User: The target is an N-acetyltransferase from Streptomyces. Where does my 85-residue minibinder sit on it?

Target sequence: MKFRRRPPPCPQAVTYRCAPATVAAGCQVITLLDGDGRNIGHLAFRMCHPCATAHVDTIAIAGPWQRMGLGREALHRATDPWPGYAWTTSRQSADGRKFFAVMAEETGMDFVPGAAGCPHITAPPRGFGPGGALL

Starting binder: SLKEIAEEFIKDVAEYLAERSPLAVKLMEGVKKSYEKVMNSPDNIFIVLNMIKNQIKKVKNKDPEVAKRVEEMLEEYKKKAEEAQ

A model of the two together, with the target as the first chain:
Amino acid sequence: MKFRRRPPPCPQAVTYRCAPATVAAGCQVITLLDGDGRNIGHLAFRMCHPCATAHVDTIAIAGPWQRMGLGREALHRATDPWPGYAWTTSRQSADGRKFFAVMAEETGMDFVPGAAGCPHITAPPRGFGPGGALL
Amino acid sequence: SLKEIAEEFIKDVAEYLAERSPLAVKLMEGVKKSYEKVMNSPDNIFIVLNMIKNQIKKVKNKDPEVAKRVEEMLEEYKKKAEEAQ
């Protein structure tokens, strides 16, 4: 017997799993998991602590889960431990520009699209496919 | 030590800001919390100085007199750190 019903998306059931960088200024990933442990999105970013800079490589949330504040919560989890960092992002889509404008107002950070703010943050990581990507 | 210089700098800036700009004190509390989190980093003082430098940029248009004074303090403590190396 096969169960085919899935509950509606519930943002309170989402788990945020952080995979820290393995090398200096390396990729960190916050993976968003639904109540069944399925990957519904991610935030990939890099941080250079000596320079106090950070860069968002990608942020993507699966379509059924969008507009529920999940991207906002993921970004707060990346930014709150390091309140004095200067943030940049990769090129922003139209939806990304709206999202980061709200986040900049909320956090006081700028989230400038373009190159990372220091040379220690190099090329973006490989292997992350887009979902409903803001970048 | 470089760590002691960074701690003195944060203390002096926090005391200055507490008397002049309540909004800026809130930002500096966040920087002080982040400094505690990176205390074991070999670049502790550079992390703290750069975090404060970035926060000054955000205050500059709102309170340019405070921003200028904290920039002067930051340069003074940076020189002390360079001499202590």

Expert: The site spans target residues H49 to T53 and D80 to A86, plus loop residues G108 and D110. From binder helix 2, K37 and V38 rest against target P81 and W82. Binder helix 3 contributes I47, N50, M51, N54, Q55 and K58. All structures and outcomes here come from comparing computed models, not from measurement.

User: Does K37M in the binder sacrifice binding strength?

Expert: Yes, predicted strength falls below that of the start. Binder K37 lies against target P81. Methionine keeps a long chain but drops the charge, and the design has no reliable placement on the target.

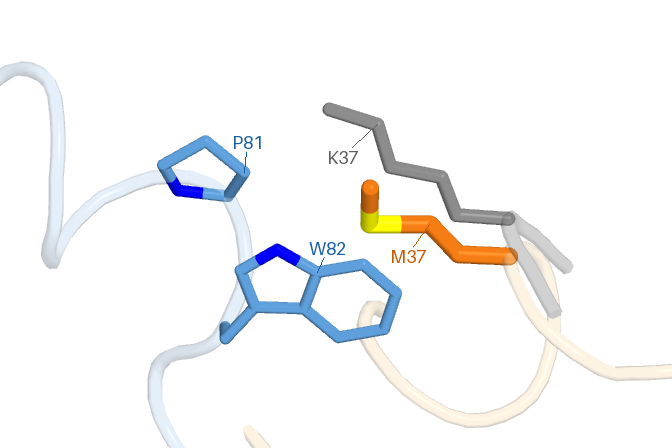
K37M beside target P81 and W82, with the old side chain gray, the new one orange and target residues blue. Dashes in these pictures mark polar contacts in a single prediction; only those that persist from model to model count as bonds in the text.

User: Does N50I weaken or strengthen the grip?

Expert: It weakens the predicted grip. Binder N50 hydrogen-bonds to the backbone of target P50 and touches target C51. Isoleucine's side chain cannot make that bond, a plausible cause, though its position is uncertain.

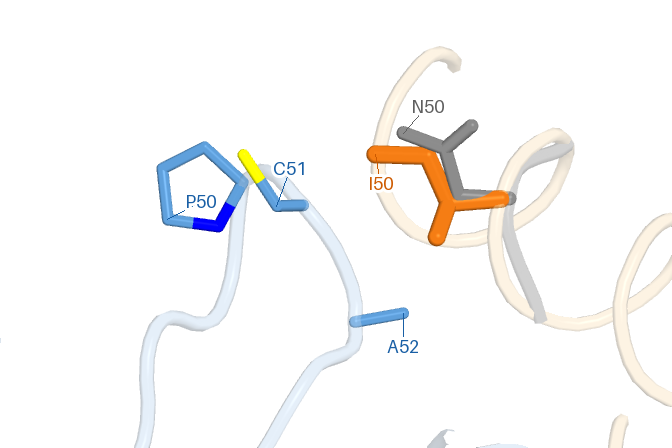
N50I, laid onto the earlier design's pose, with target P50, C51 and A52.

User: What's F46D likely to do to binding?

Expert: It is predicted to diminish it. Binder F46, in helix 3, only grazes target P50. With a small acid replacing the ring, the complex is poorly defined, which so light a contact hardly explains.

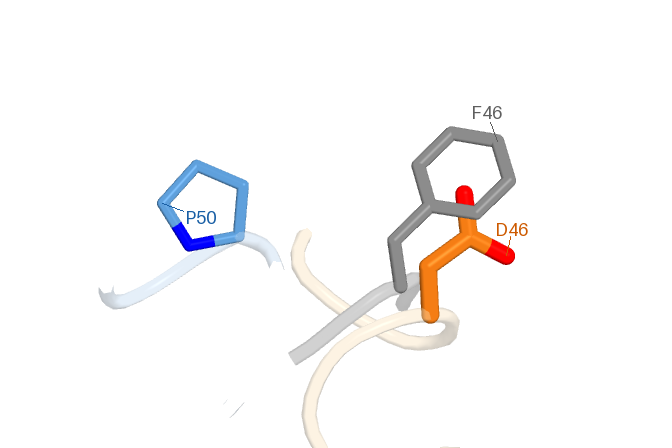
F46D near target P50.

User: Should M51G go into the affinity-maturation round?

Expert: No, it seems to undermine modelled binding. Binder M51 nestles among target A52, G84 and Y85. Glycine probably leaves that space empty and may loosen helix 3, though no dependable arrangement emerges to confirm it.

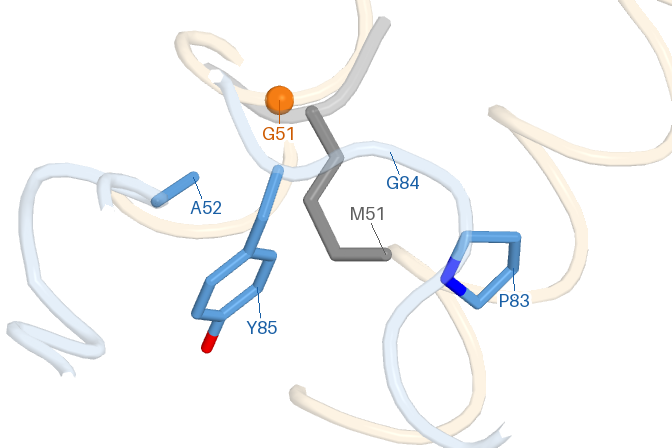
M51G, superimposed on the earlier design's pose, with target A52, G84 and Y85.

User: Does K37H/L49M/K58Q sacrifice binding strength?

Expert: Yes, computed strength drops. In the starting binder, K37 meets target P81, L49 in helix 3 has no lasting target contact, and K58 hydrogen-bonds to the backbone of target G108. The new contacts are uncertain, and no single edit can be blamed.

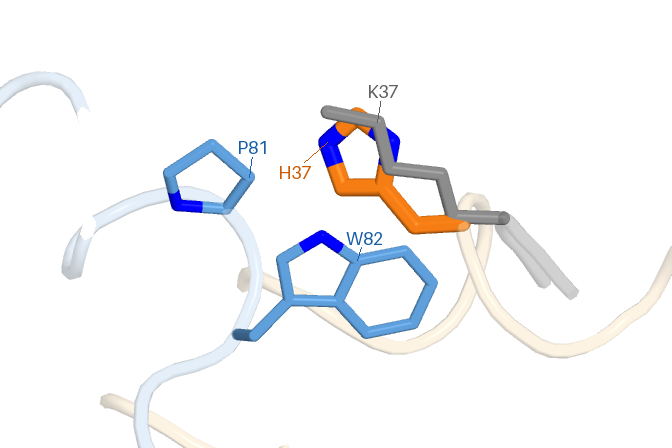
The K37H edit beside target P81 and W82.

User: Is the grip weaker or stronger with I47W?

Expert: Weaker, by prediction. Binder I47 leans on target H49. Tryptophan may be too bulky there, although the design is not placed firmly enough to show a clash.

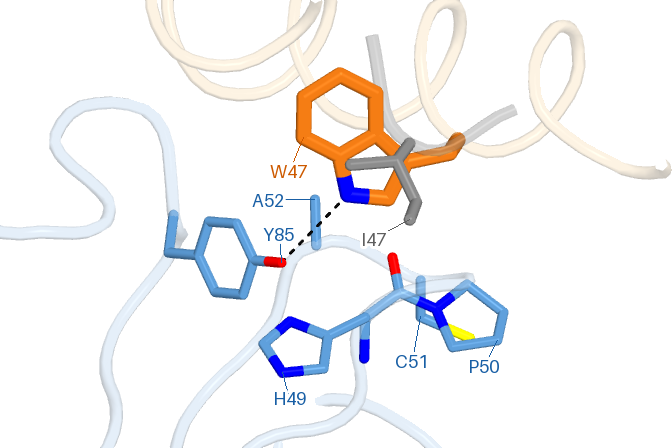
I47W among target H49, P50, C51, A52 and Y85.

User: What's the likely effect of K37Q?

Expert: Binding is expected to diminish. Glutamine is polar, but shorter than lysine and neutral. Whether it still reaches target P81 is unclear, since the binder finds no settled position.

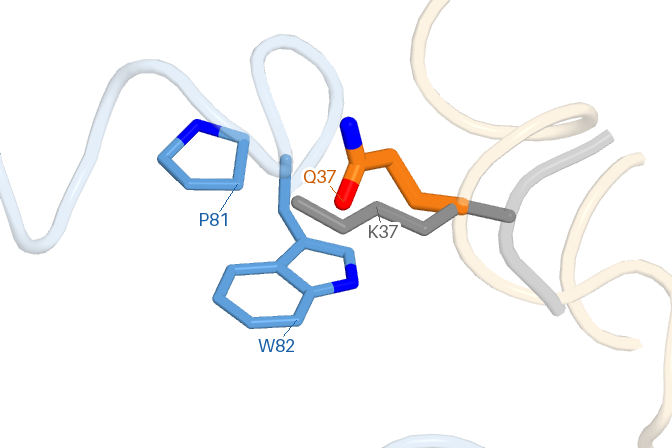
K37Q next to target P81 and W82.

User: Should G30Y/F46Y/K58L go into affinity maturation?

Expert: No, predicted binding suffers. Binder G30, in helix 2, brushes target P83, as binder F46 does target P50. The edits enlarge both and remove the amine that binder K58 offers target G108. Their effects cannot be separated, and the new geometry is unresolved.

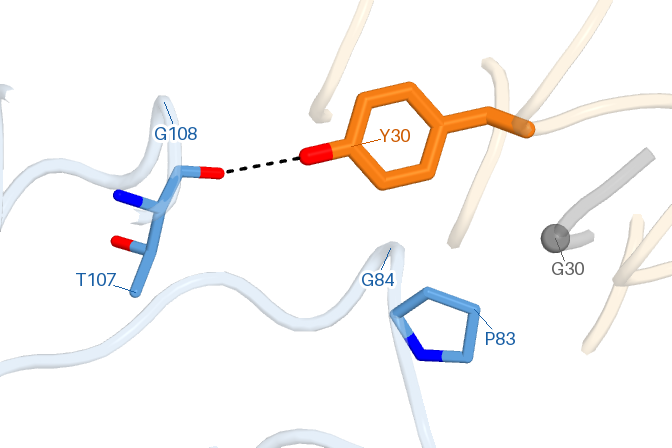
The G30Y edit with target P83, G84, T107 and G108.

User: Does K58T cost binding strength?

Expert: No, predicted strength improves, and this replaces the start as the best design so far. The lysine's bond to the backbone of target G108 goes, and the shorter threonine only skims target D110. That exchange does not explain the gain.

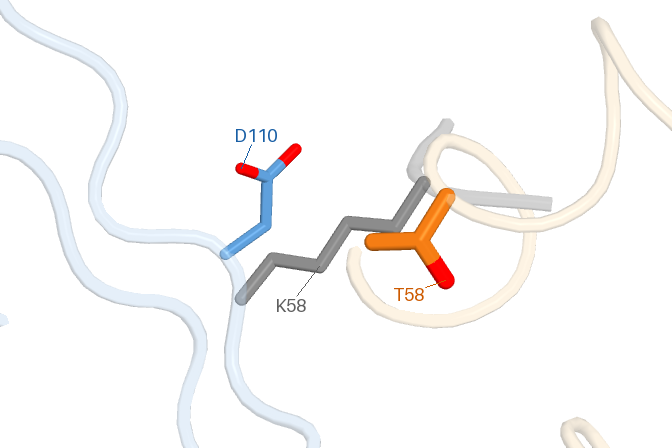
K58T near target D110, with the old binder laid onto the new pose.

User: On that design, does K37H weaken or strengthen the grip?

Expert: It greatly weakens the modelled grip. Here binder K37 hydrogen-bonds to the backbone of target P81 and lies against target W82. The shorter, stiffer histidine yields no trustworthy placement in this background.

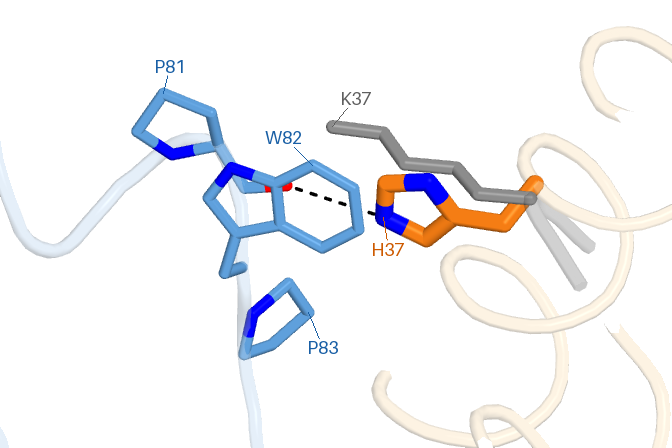
K37H with target P81, W82 and P83.

User: What's S34A likely to do to binding?

Expert: Diminish it sharply, the predictions say. Binder S34, in helix 2, hydrogen-bonds to the backbone of target G84. Alanine lacks the hydroxyl and the complex becomes uncertain, suggesting that this bond helps locate the helix on the target loop.

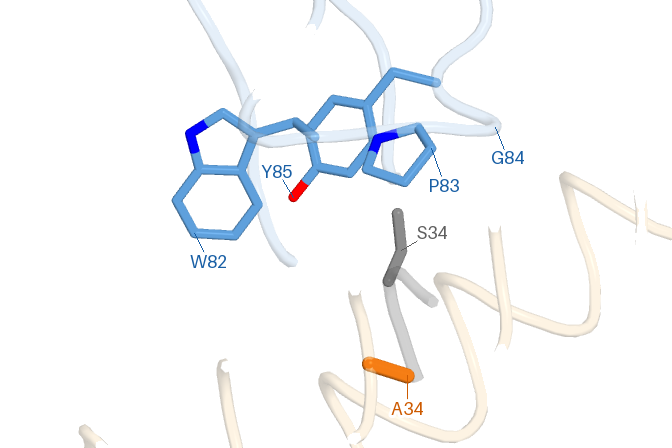
S34A beside target W82, P83, G84 and Y85.

User: Does L17V belong in the affinity-maturation round?

Expert: Yes, it seems to boost computed binding, and it joins K58T in the best design so far. Neither leucine nor valine at this helix 1 position steadily touches the target. Elsewhere, binder T58 gains a hydrogen bond to target D110, while binder I47 loses contact with target P50. The smaller side chain may shift how the helices sit together.

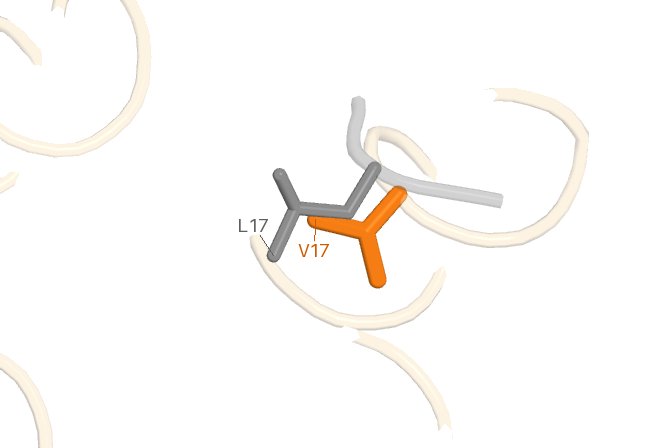
L17V, with no target residue close enough to draw.

User: With V17 in place, does K37H sacrifice binding strength?

Expert: No, predicted strength improves greatly, making this the best design so far. Binder H37 keeps the lysine's backbone bond to target P81 and its contact with target W82, and also presses against that proline. Binder K33 gains a hydrogen bond to the backbone of target D80, and binder S34 settles against target W82 and Y85, though binder T58 loses its bond to target D110. Only L17V distinguishes this from the previous K37H design, so the ring's fit apparently depends on the binder's internal packing.

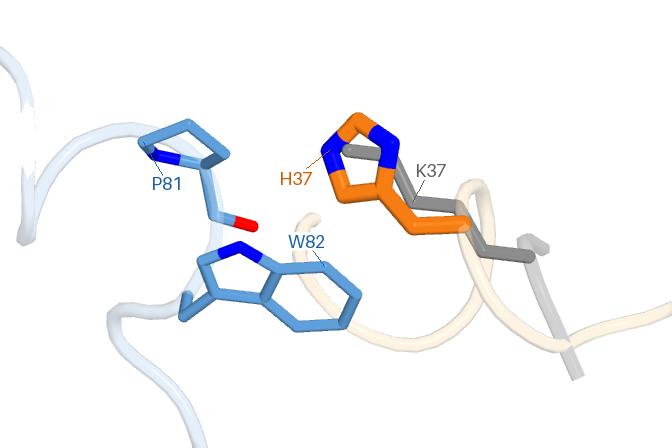
K37H alongside target P81 and W82.

User: Does F46Q loosen or tighten the grip?

Expert: It loosens the predicted grip considerably. Binder F46 still only grazes target P50, yet the polar glutamine leaves this design without a clear position. The contacts do not account for so large a loss.

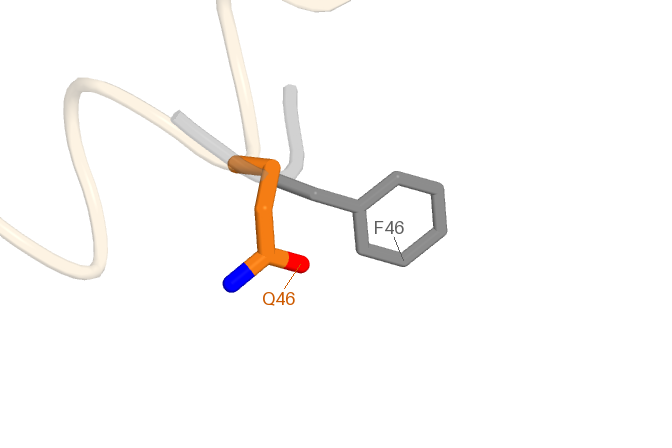
F46Q, with no target residue near enough to show.

User: What's Q55N likely to do?

Expert: Likely nothing, as modelled binding is about the same, so Q55 stays. Binder Q55 hydrogen-bonds to the backbones of target G84 and Y85 and rests on that glycine. The shorter asparagine keeps just the bond to target G84, which may be enough.

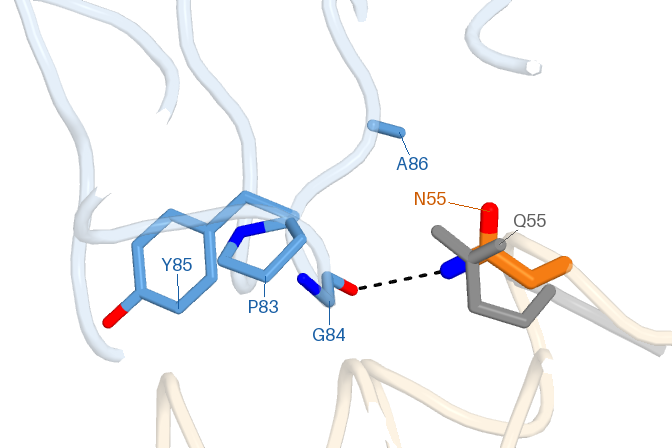
Q55N near target P83, G84, Y85 and A86.

User: Should M51I go into affinity maturation?

Expert: No, it severely undermines predicted binding. Isoleucine still meets target G84 and Y85 but loses target A52. Binder G30 and S34 lose their hydrogen bonds to target G84, and the serine leaves target W82. New backbone bonds, from binder S34 to target P83 and binder N54 to target G84, apparently fail to compensate. A shorter, branched side chain seems to seat the loop differently.

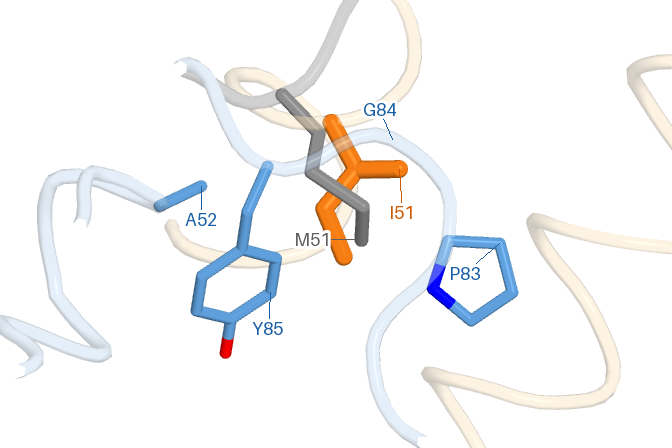
M51I among target A52, P83, G84 and Y85.

User: Does H37N/M51R/Q55M sacrifice binding strength?

Expert: Yes, a large loss is predicted. The binder gives up its ring against target P81 and W82, puts a charge where methionine met target A52 and Y85, and loses the amide bonded to target G84 and Y85. Any of these could matter, and the new contacts cannot be read reliably.

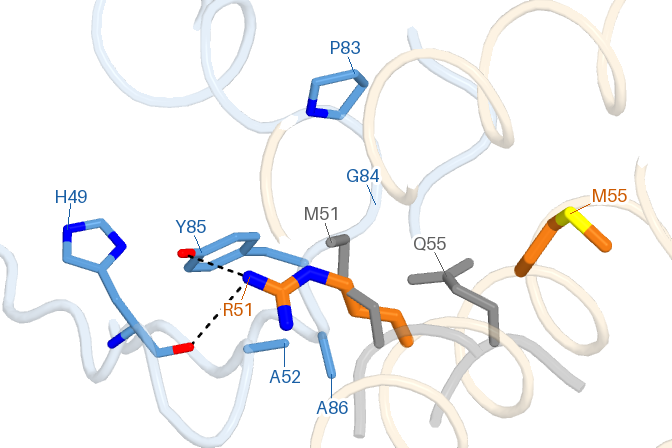
M51R/Q55M with target H49, A52, G84 and Y85.

User: Does F46G weaken or strengthen the grip?

Expert: It weakens the computed grip greatly, leaving no well-defined complex. Glycine can destabilize a helix, but the faint contact between binder F46 and target P50 offers little explanation.

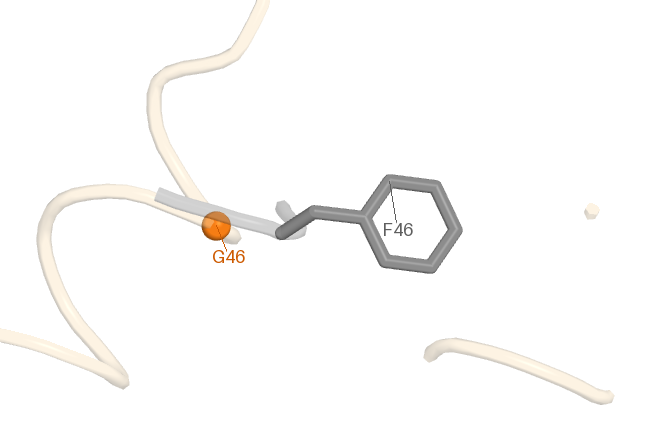
F46G, with no target residue within drawing range.

User: What's F9L/F46Q/T58K likely to do to binding?

Expert: It is predicted to enhance it, and all three edits are kept. Binder position 9, in helix 1, has no steady target contact before or after, and binder Q46 skims target P50 as phenylalanine did. Binder K58 lies against target D110 and forms a salt bridge that threonine could not, while binder H37 loses its hydrogen bond to target P81. The charge pair is plausibly helpful, but no edit can be credited alone.

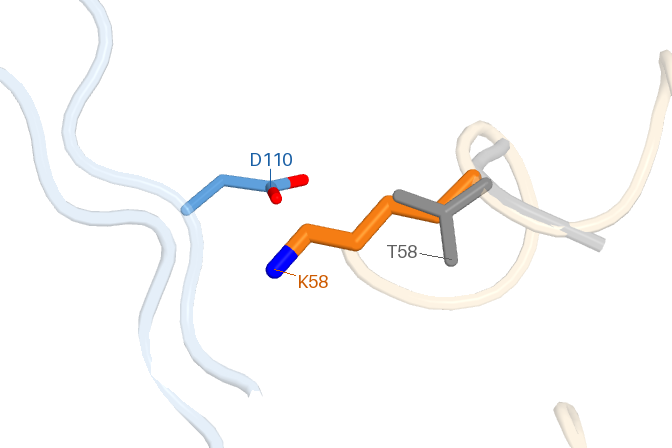
The T58K edit beside target D110.

User: Which design is best overall?

Expert: That last one, with far better predicted binding than the start and a confidently modelled interface. It differs from the start by F9L/L17V/K37H/F46Q, since position 58 is lysine again.

Final binder: SLKEIAEELIKDVAEYVAERSPLAVKLMEGVKKSYEHVMNSPDNIQIVLNMIKNQIKKVKNKDPEVAKRVEEMLEEYKKKAEEAQ

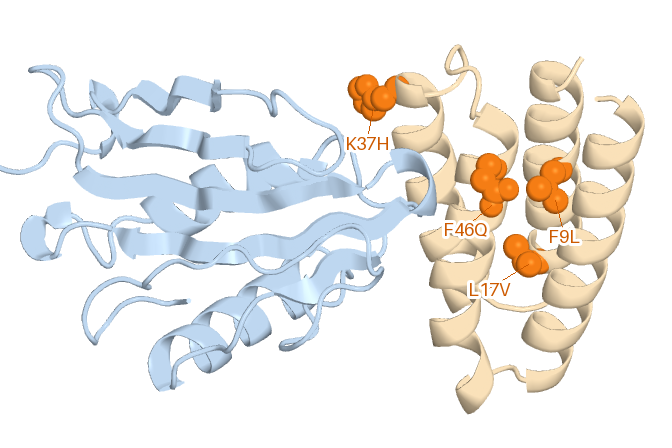
The whole final complex, with the target pale blue, the binder pale orange and side chains that differ from the start as orange spheres.

User: What does this target want from a binder?

Expert: The predictions favor hydrogen bonds to its exposed backbone, surrounded by close packing. On binder helix 2, that means small G30 and S34 bonding to target G84, K33 pairing with target D80, V38 against target W82, and H37 against target P81 and W82. The histidine is favored only in designs with binder V17.

On binder helix 3, they favor medium-sized, nonpolar I47 against target H49 and Y85, and unbranched M51 reaching target A52, G84 and Y85. Binder amides N50 and N54 bond to the backbone of target P50 to A52, and either glutamine or asparagine at binder position 55 serves target G84. Binder K58 pairs with target D110 in the final design, although threonine does better in the starting background.

The predictions argue against removing the binder's S34 hydroxyl or N50 amide, putting tryptophan at 47, or replacing M51. Changing binder F46 alone also fares poorly, and glutamine is tolerated there only alongside F9L/T58K, so an edit is best judged in the design that will carry it.